Client: My target is the bacterial molecular chaperone Tir: MVDKFNLIKGFLNDMEISITKEDKAEELVIVEDEENGIKNLVIDCEAPIVVLEQVIMKVPQNKNTLYKRLLQLNRELVHGAFVVDEAETYIIFRDTLQLENLDRNELEGSIHALTLALSEYGSELLEYV

My starting nanobody is: EVQLLESGGGEVQPGGSLRLSCAASGFTFSAHLMSWYRQAPGKQREWVSTIGLGDLTSYAESVKGRFTISRDNAKNTLYLQMSSLRAEDTAVYYCAKVKYLSRPKSESNVSYWGQGTLVTVKP

Here is the predicted structure of the unmutated complex.
């Protein structure tokens, strides 16, 4: 069986995305590309899937208006979605990919969806803070 | 092998304070999320607090403002500072290594449990 975790790390290096922390036994990395808004992005191999998660913002007091807007924005995302945690503390970008036959295009597409979403909508989301 | 060992439990008066510790080993502590759970006698185990990457924190409503989760990545140690303790805080407190911030309340999010430490708030 191909070592999918090492493959993913290779893809991240080829994309020049910094791996800041790694747990080989749990097959998880934390990555950063601060210029493009990637900060503490978790990439976790949990066969049969890869999970990507990054905290985007704290849930504000006017949360219901934000939740409606995030549902609308999710229609525009190329991959993944903005979600809220069960405690309604944080808005999180979350995506899942199939681990079998994962290639660079799939991983890059998920990460790019996050960077594009932050570029396109980041200023609007900050107005809710 | 992942190991989580809690300490610092004991008896305390209402309004008092305790600090719980959890010594962790067998994984890259700073790369993972850590949580506290508790189980009162006769009750289901419930989520108390989670600390995530960048030391972002979240709390159950019942403990907000009274409990503070923190960690020391250099010492691989998780903490729970408890203050303004009440009788309903009496429980066994569990340290937990968890997978995702998005699901802090679900026990299916827990990868490993500690053995627990008993906190008793006297009536």
């Amino acid at each position: 069986m191909v070592d999918k975790f090492n493959l993913i790390k290779g893809f991240l290096n080829d994309m020049e995305i910094s791996i800041t922390k790694e747990d080989k036994a749990e097959e998880l990395v934390i990555v950063e590309d601060e210029e493009n808004g990637i900060k503490n992005l978790v990439i976790d191999c949990e066969a049969p899937i890869v999970v990507l998660e990054q905290v985007i913002m704290k849930v504000p007091q006017n949360k219901n208006t934000l939740y409606k807007r995030l549902l609308q924005l999710n229609r525009e995302l190329v991959h993944g979605a903005f979600v809220v945690d069960e405690a309604e503390t944080y808005i999180i970008f979350r995506d899942t990919l199939q681990l079998e036959n994962l290639d660079r295009n799939e991983l890059e597409g998920s990460i790019h969806a996050l960077t594009l979403a932050l570029s396109e909508y980041g200023s609007e989301l900050l107005e809710y803070v | 092998e992942v190991q989580l060992l809690e300490s610092g439990g004991g008896e305390v008066q209402p309004g008092g304070s305790l600090r719980l510790s959890c010594a962790a080993s067998g994984f890259t502590f700073s790369a993972h999320l850590m949580s506290w759970y508790r189980q009162a006698p006769g009750k289901q185990r419930e989520w108390v607090s989670t600390i995530g990457l960048g030391d972002l924190t979240s709390y159950a409503e019942s403990v907000k403002g009274r409990f503070t989760i923190s960690r020391d990545n250099a010492k691989n140690t998780l903490y729970l500072q408890m203050s303004s303790l009440r009788a309903e805080d009496t429980a066994v407190y569990y340290c937990a290594k968890v997978k995702y911030l998005s699901r802090p309340k679900s026990e299916s999010n827990v990868s490993y449990w500690g053995q627990g430490t008993l906190v008793t708030v006297k009536p």

How does it sit?

Consultant: The structures and every shift in binding are computed, with no measurement to confirm them. Numbering runs sequentially along each chain, without an antibody scheme. CDR1 lies against target residues Lys21 to Asp23 and Glu26, while CDR2 covers Ile30, Asn40, Val55 and Tyr90. CDR3 crosses the target's strands at Val51, Glu53 and Ile92 and reaches the loop bearing Glu86. This design is our first reference, meaning the best so far, on which mutations are made.

Client: What about serine 30 to phenylalanine with serine 102 to threonine?

Consultant: Ser30 in CDR1 rests against target Lys21, and Ser102 in CDR3 hydrogen-bonds to target Glu53 and, backbone to backbone, Glu86. Predicted affinity falls sharply. No reliable pose emerges; either site may lack room for a larger side chain.

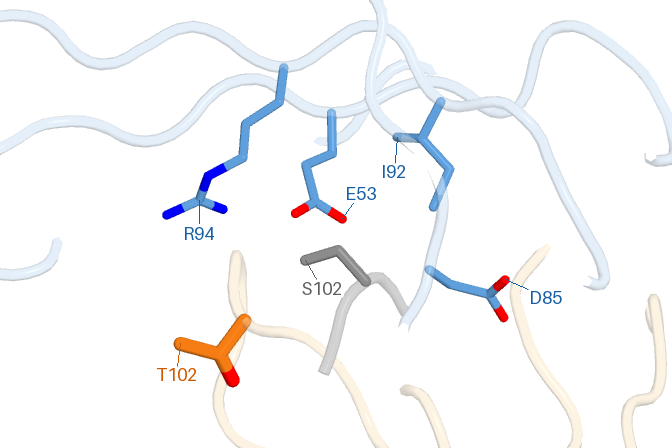
Serine 102 to threonine, overlaid on the reference pose near target Glu53, Asp85, Ile92 and Arg94, with the old side chain gray, the new orange and target residues blue. Here and below, any dashes link polar atoms that lie close in one sampled model; only those that persist from model to model count as bonds in the text.

Client: And threonine 28 to lysine with lysine 105 to methionine?

Consultant: Thr28 in CDR1 hydrogen-bonds to target Glu22 and Asp23, while Lys105 in CDR3 lies against target Glu86. The pair is predicted to be deleterious. Met105 retains a backbone bond to Glu86 but loses the packing, and Lys28 finds no lasting partner, so both loops may hold less well.

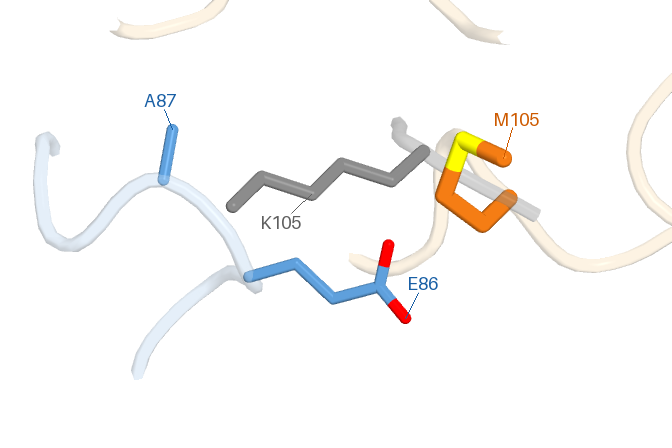
Lysine 105 to methionine beside target Glu86 and Ala87.

Client: Lysine 99 to asparagine with arginine 103 to lysine?

Consultant: In CDR3, Lys99 grazes target Glu46, and Arg103 sits near the similarly charged target Arg94. Computed binding goes down. Lys103 forms salt bridges with target Glu26 and Glu46, but Asn99 holds nothing steadily and the pose shifts. Packing lost by binder His32 and Leu56 may outweigh the gains.

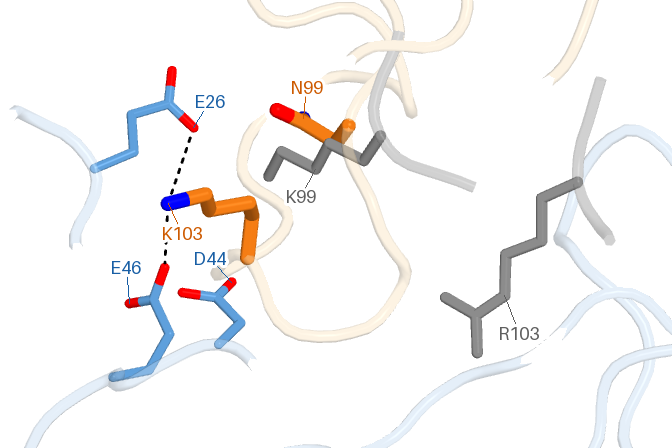
Arginine 103 to lysine and lysine 99 to asparagine near target Glu26, Asp44 and Glu46, with the old binder overlaid on the new pose.

Client: What does lysine 99 to arginine do alone?

Consultant: Replacing that lysine at the edge of target Glu46 is predicted to be neutral. Arginine makes a salt bridge with Glu46, perhaps offset by the cost of shedding water. The reference stays.

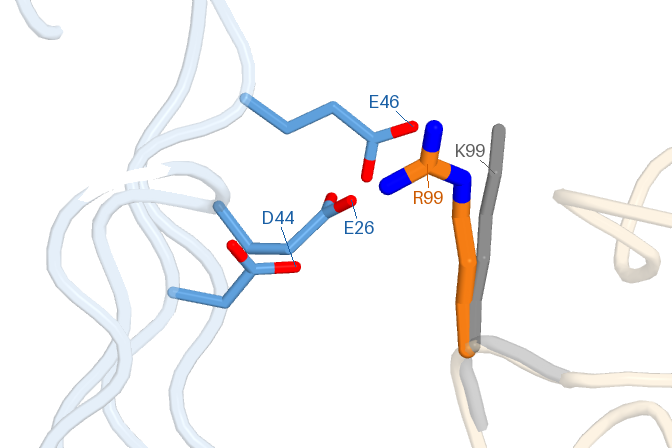
Lysine 99 to arginine near target Glu26, Asp44 and Glu46.

Client: And threonine 57 to isoleucine?

Consultant: Thr57 in CDR2 hydrogen-bonds through its backbone to target Tyr90. Predicted affinity decreases. Isoleucine keeps that bond, so the contacts leave the loss unexplained.

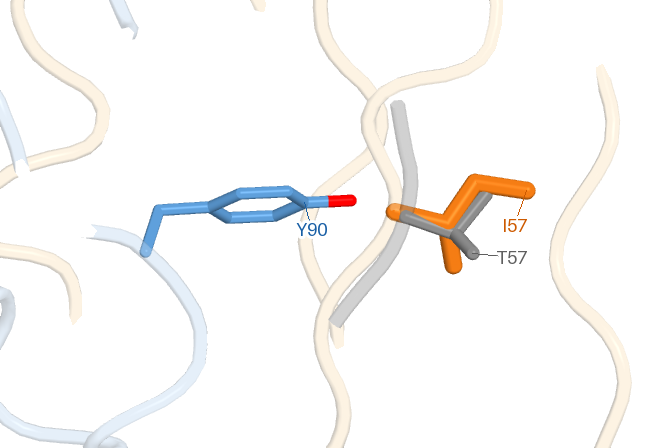
Threonine 57 to isoleucine beside target Tyr90.

Client: How about serine 102 to arginine with lysine 105 to histidine?

Consultant: Ser102 bonds to target Glu53, and both residues use their backbones to bind target Glu86. These mutations are expected to reduce affinity greatly. The binder cannot be placed with confidence, though arginine might crowd the site and repel target Arg94.

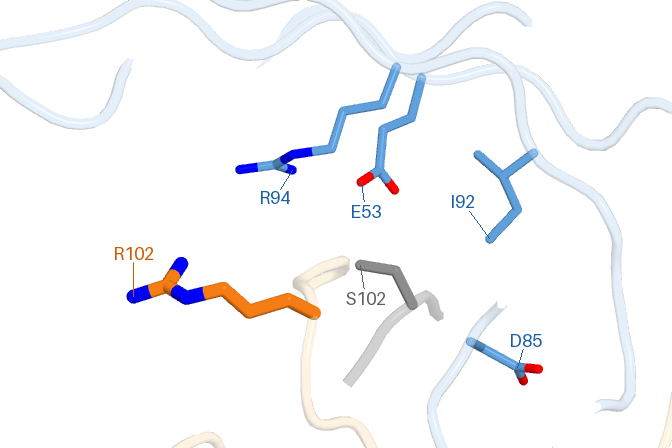
Serine 102 to arginine among target Glu53, Asp85, Ile92 and Arg94.

Client: Leucine 53 to threonine with threonine 57 to methionine?

Consultant: Leu53 in CDR2 leans on target Ile30 and Asn40, and Thr57 has its bond to target Tyr90. Computed binding drops steeply, leaving no dependable pose. A hydroxyl may suit the nonpolar Ile30 poorly, but the methionine could also contribute.

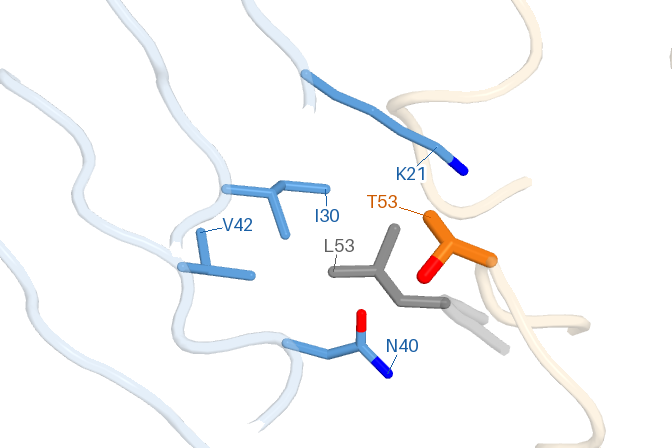
Leucine 53 to threonine near target Lys21, Ile30, Asn40 and Val42.

Client: What about leucine 53 to valine with lysine 99 to arginine?

Consultant: The leucine covers target Ile30 and Asn40, and the lysine just reaches target Glu46. Predicted affinity rises, making this the reference. Val53 keeps both contacts and adds target Val42, while Arg99 bridges to Glu46. Since arginine alone looks neutral, the compact, nonpolar valine probably matters, by itself or in combination.

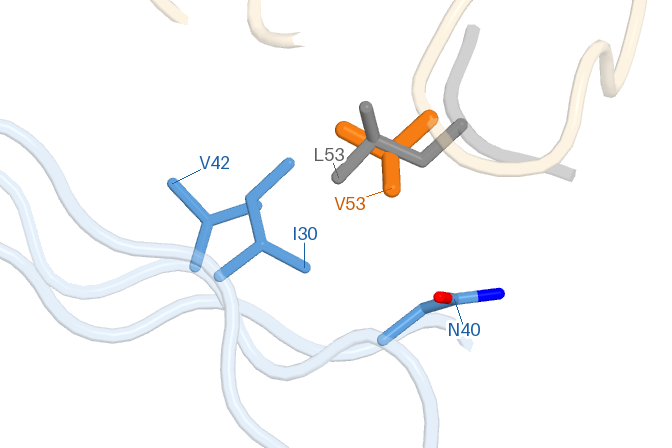
Leucine 53 to valine beside target Ile30, Asn40 and Val42.

Client: Tyrosine 100 to phenylalanine with serine 102 to glutamine?

Consultant: Tyr100 in CDR3 lies over target Val51 and Glu53, and Ser102 bonds to that same glutamate. The design is predicted to be strongly deleterious. Its pose is uncertain, and the missing tyrosine hydroxyl cannot be separated from glutamine's added length.

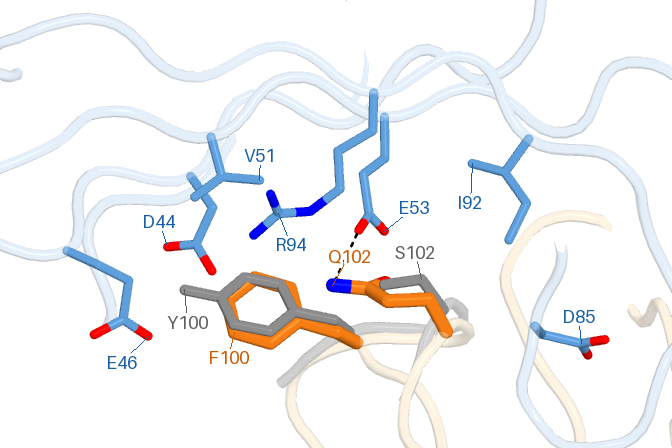
Tyrosine 100 to phenylalanine and serine 102 to glutamine near target Asp44, Val51, Glu53, Ile92 and Arg94.

Client: And arginine 99 to isoleucine with leucine 101 to lysine?

Consultant: Arg99 pairs with target Glu46, while Leu101 in CDR3 touches target Ile92 and bonds to Glu53 through its backbone. Predicted affinity falls a long way. No trustworthy pose results, but removing a salt bridge and putting charge against a hydrophobic residue could both be costly.

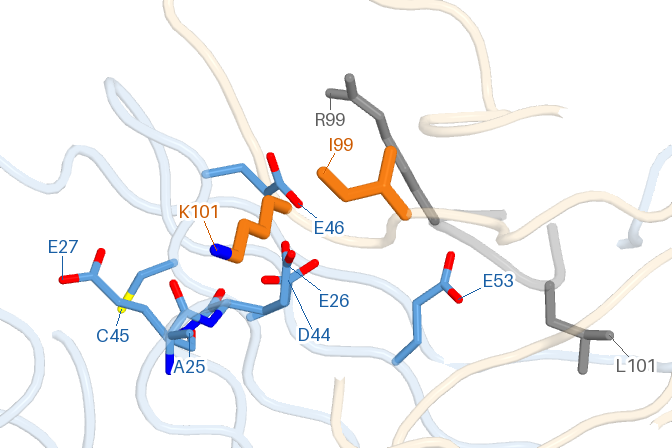
Leucine 101 to lysine and arginine 99 to isoleucine, overlaid on the reference pose near target Glu26, Asp44, Glu46 and Glu53.

Client: What does proline 104 to threonine do?

Consultant: Pro104 in CDR3 sits against target Glu86. The mutation is expected to enhance affinity and joins the reference. Threonine only brushes target Asp85 and Glu86, and Val53 loses target Val42. However, two starting contacts return: Tyr100 hydrogen-bonds to target Asp44, and Leu101 meets target Tyr90. Removing proline's rigid ring may let the loop settle better.

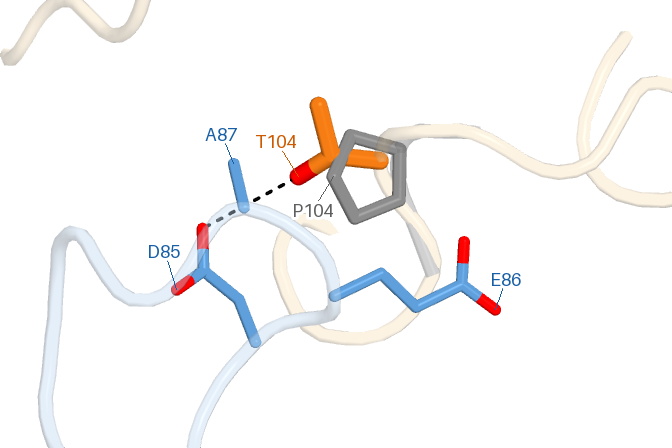
Proline 104 to threonine beside target Asp85, Glu86 and Ala87.

Client: Lysine 97 to histidine with arginine 103 to asparagine?

Consultant: Lys97 in CDR3 forms a salt bridge with target Glu26, while Arg103 now skims target Glu86. Computed binding goes down. Asn103 stays similarly peripheral, but His97 has no stable partner. The lost bridge is the likelier cause, despite a new hydrogen bond from binder Tyr112 to Glu26.

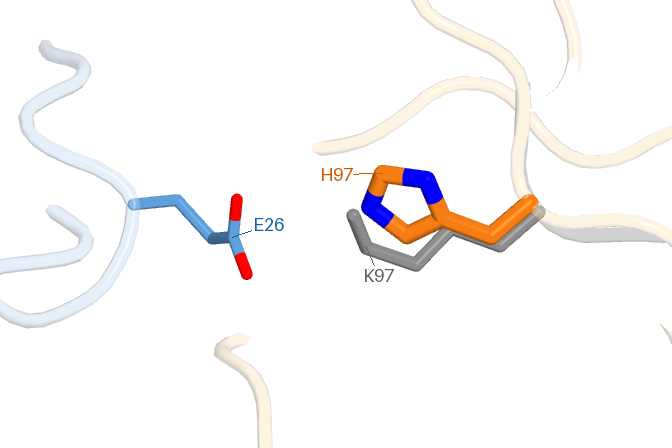
Lysine 97 to histidine near target Glu26.

Client: How about serine 30 to methionine with valine 53 to threonine?

Consultant: Ser30 has packing and a backbone bond with target Lys21, and Val53 covers target Ile30 and Asn40. Predicted affinity decreases greatly. Both replacements make only glancing contact, and Thr28 loses its bond to target Glu22. Threonine is shaped much like valine, so its polarity may be at fault, as may methionine's bulk.

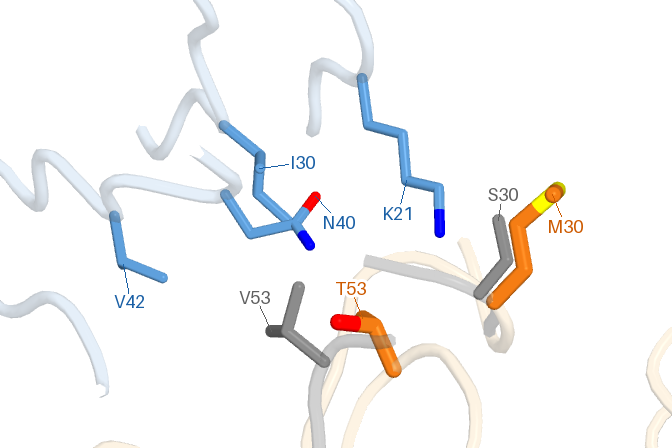
Valine 53 to threonine and serine 30 to methionine near target Lys21, Ile30, Asn40 and Val42.

Client: Phenylalanine 27 to histidine with alanine 31 to tyrosine?

Consultant: In CDR1, Phe27 grazes target Asp23, and Ala31 lightly meets target Lys21, Leu28 and Ile30. A large fall in affinity is predicted. His27 brushes target Ala25 and Tyr31 rests on Lys21, but Thr28 loses both hydrogen bonds. CDR1 may be displaced, and new salt bridges from CDR3 apparently cannot compensate.

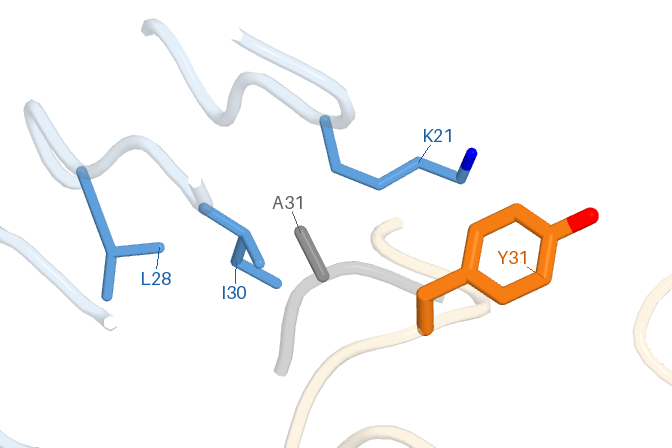
Alanine 31 to tyrosine beside target Lys21, Leu28 and Ile30.

Client: And arginine 103 to glycine with serine 106 to lysine?

Consultant: In CDR3, Arg103 skims target Glu86, and Ser106 bonds to it through the backbone. The pair is predicted to be beneficial, and both enter the reference. Gly103 scarcely reaches target Arg94 and Lys106 holds nothing steadily, yet Ser102 gains packing against target Ile92 and Arg94, plus a hydrogen bond to Arg94. Removing a bulky positive side chain may let the loop approach, though neither mutation is isolated.

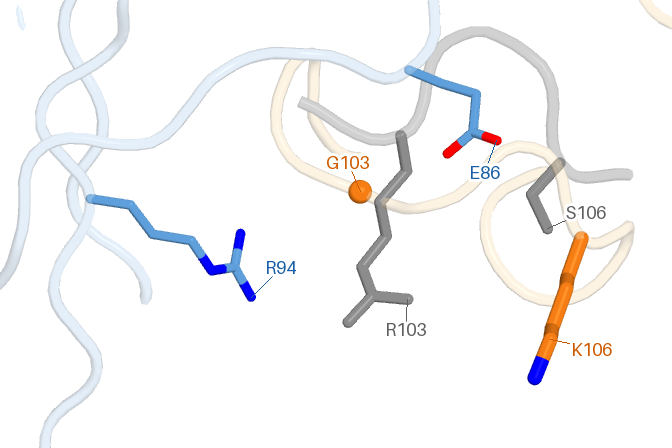
Arginine 103 to glycine and serine 106 to lysine near target Glu86 and Arg94.

Client: Serine 58 to lysine with glycine 103 to threonine?

Consultant: Ser58 in CDR2 touches target Thr89, and Gly103 lies at the edge of target Arg94. Computed binding goes down sharply, with no credible pose. Lysine might crowd its site, or threonine might restrict a turn that glycine allows.

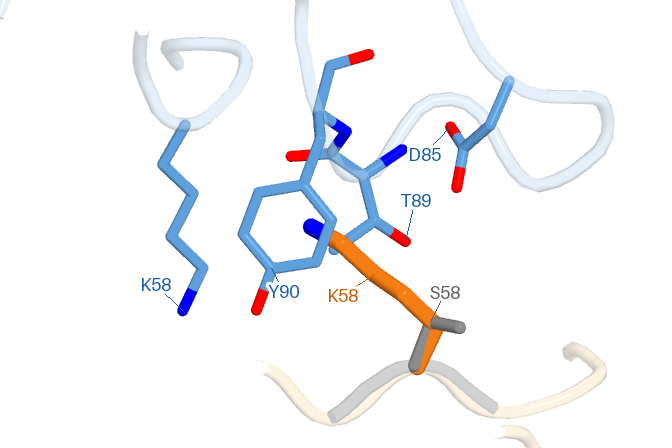
Binder serine 58 to lysine, overlaid on the reference pose near the target's own Lys58, Asp85, Thr89 and Tyr90.

Client: Which design comes out best overall?

Consultant: It carries leucine 53 to valine, lysine 99 to arginine, arginine 103 to glycine, proline 104 to threonine and serine 106 to lysine. Its predicted affinity is far above the start's, and its interface is confidently modelled.

Its sequence is: EVQLLESGGGEVQPGGSLRLSCAASGFTFSAHLMSWYRQAPGKQREWVSTIGVGDLTSYAESVKGRFTISRDNAKNTLYLQMSSLRAEDTAVYYCAKVRYLSGTKKESNVSYWGQGTLVTVKP

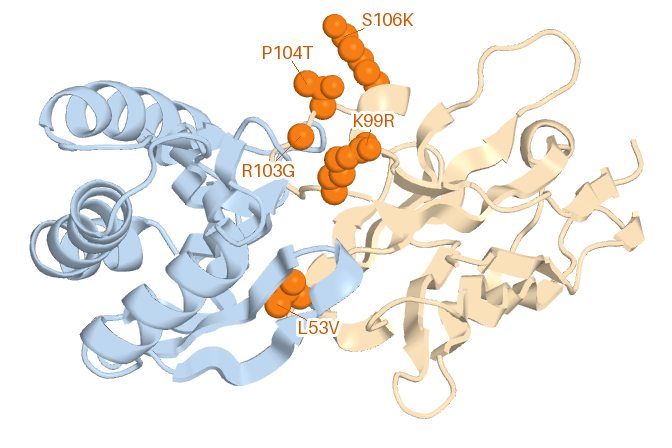
The whole final complex, with the target pale blue, the binder pale orange and side chains that differ from the start as orange spheres.

Client: So what does this target want from a binder?

Consultant: The predictions favor a CDR1 that keeps Thr28 and His32 hydrogen-bonded around target Glu22 and Asp23, with small residues at 30 and 31. In CDR2, they favor nonpolar side chains: Val53 against target Ile30, and Leu56 against target Val55 and Tyr90.

In CDR3, they favor positive residues at 97 and 99 facing target Glu26 and Glu46, tyrosine at 100 reaching target Asp44, and leucine at 101 on target Ile92. A small serine at 102 links target Glu53 and Arg94, apparently helped by glycine at 103 and threonine replacing proline at 104.

They discourage bulk at binder positions 30, 31 and 102, polarity at 53, hydrophobic replacements at 57, and lysine at 28, 58 or 101. Most of those warnings come from paired mutations, so blame on any one position remains an inference.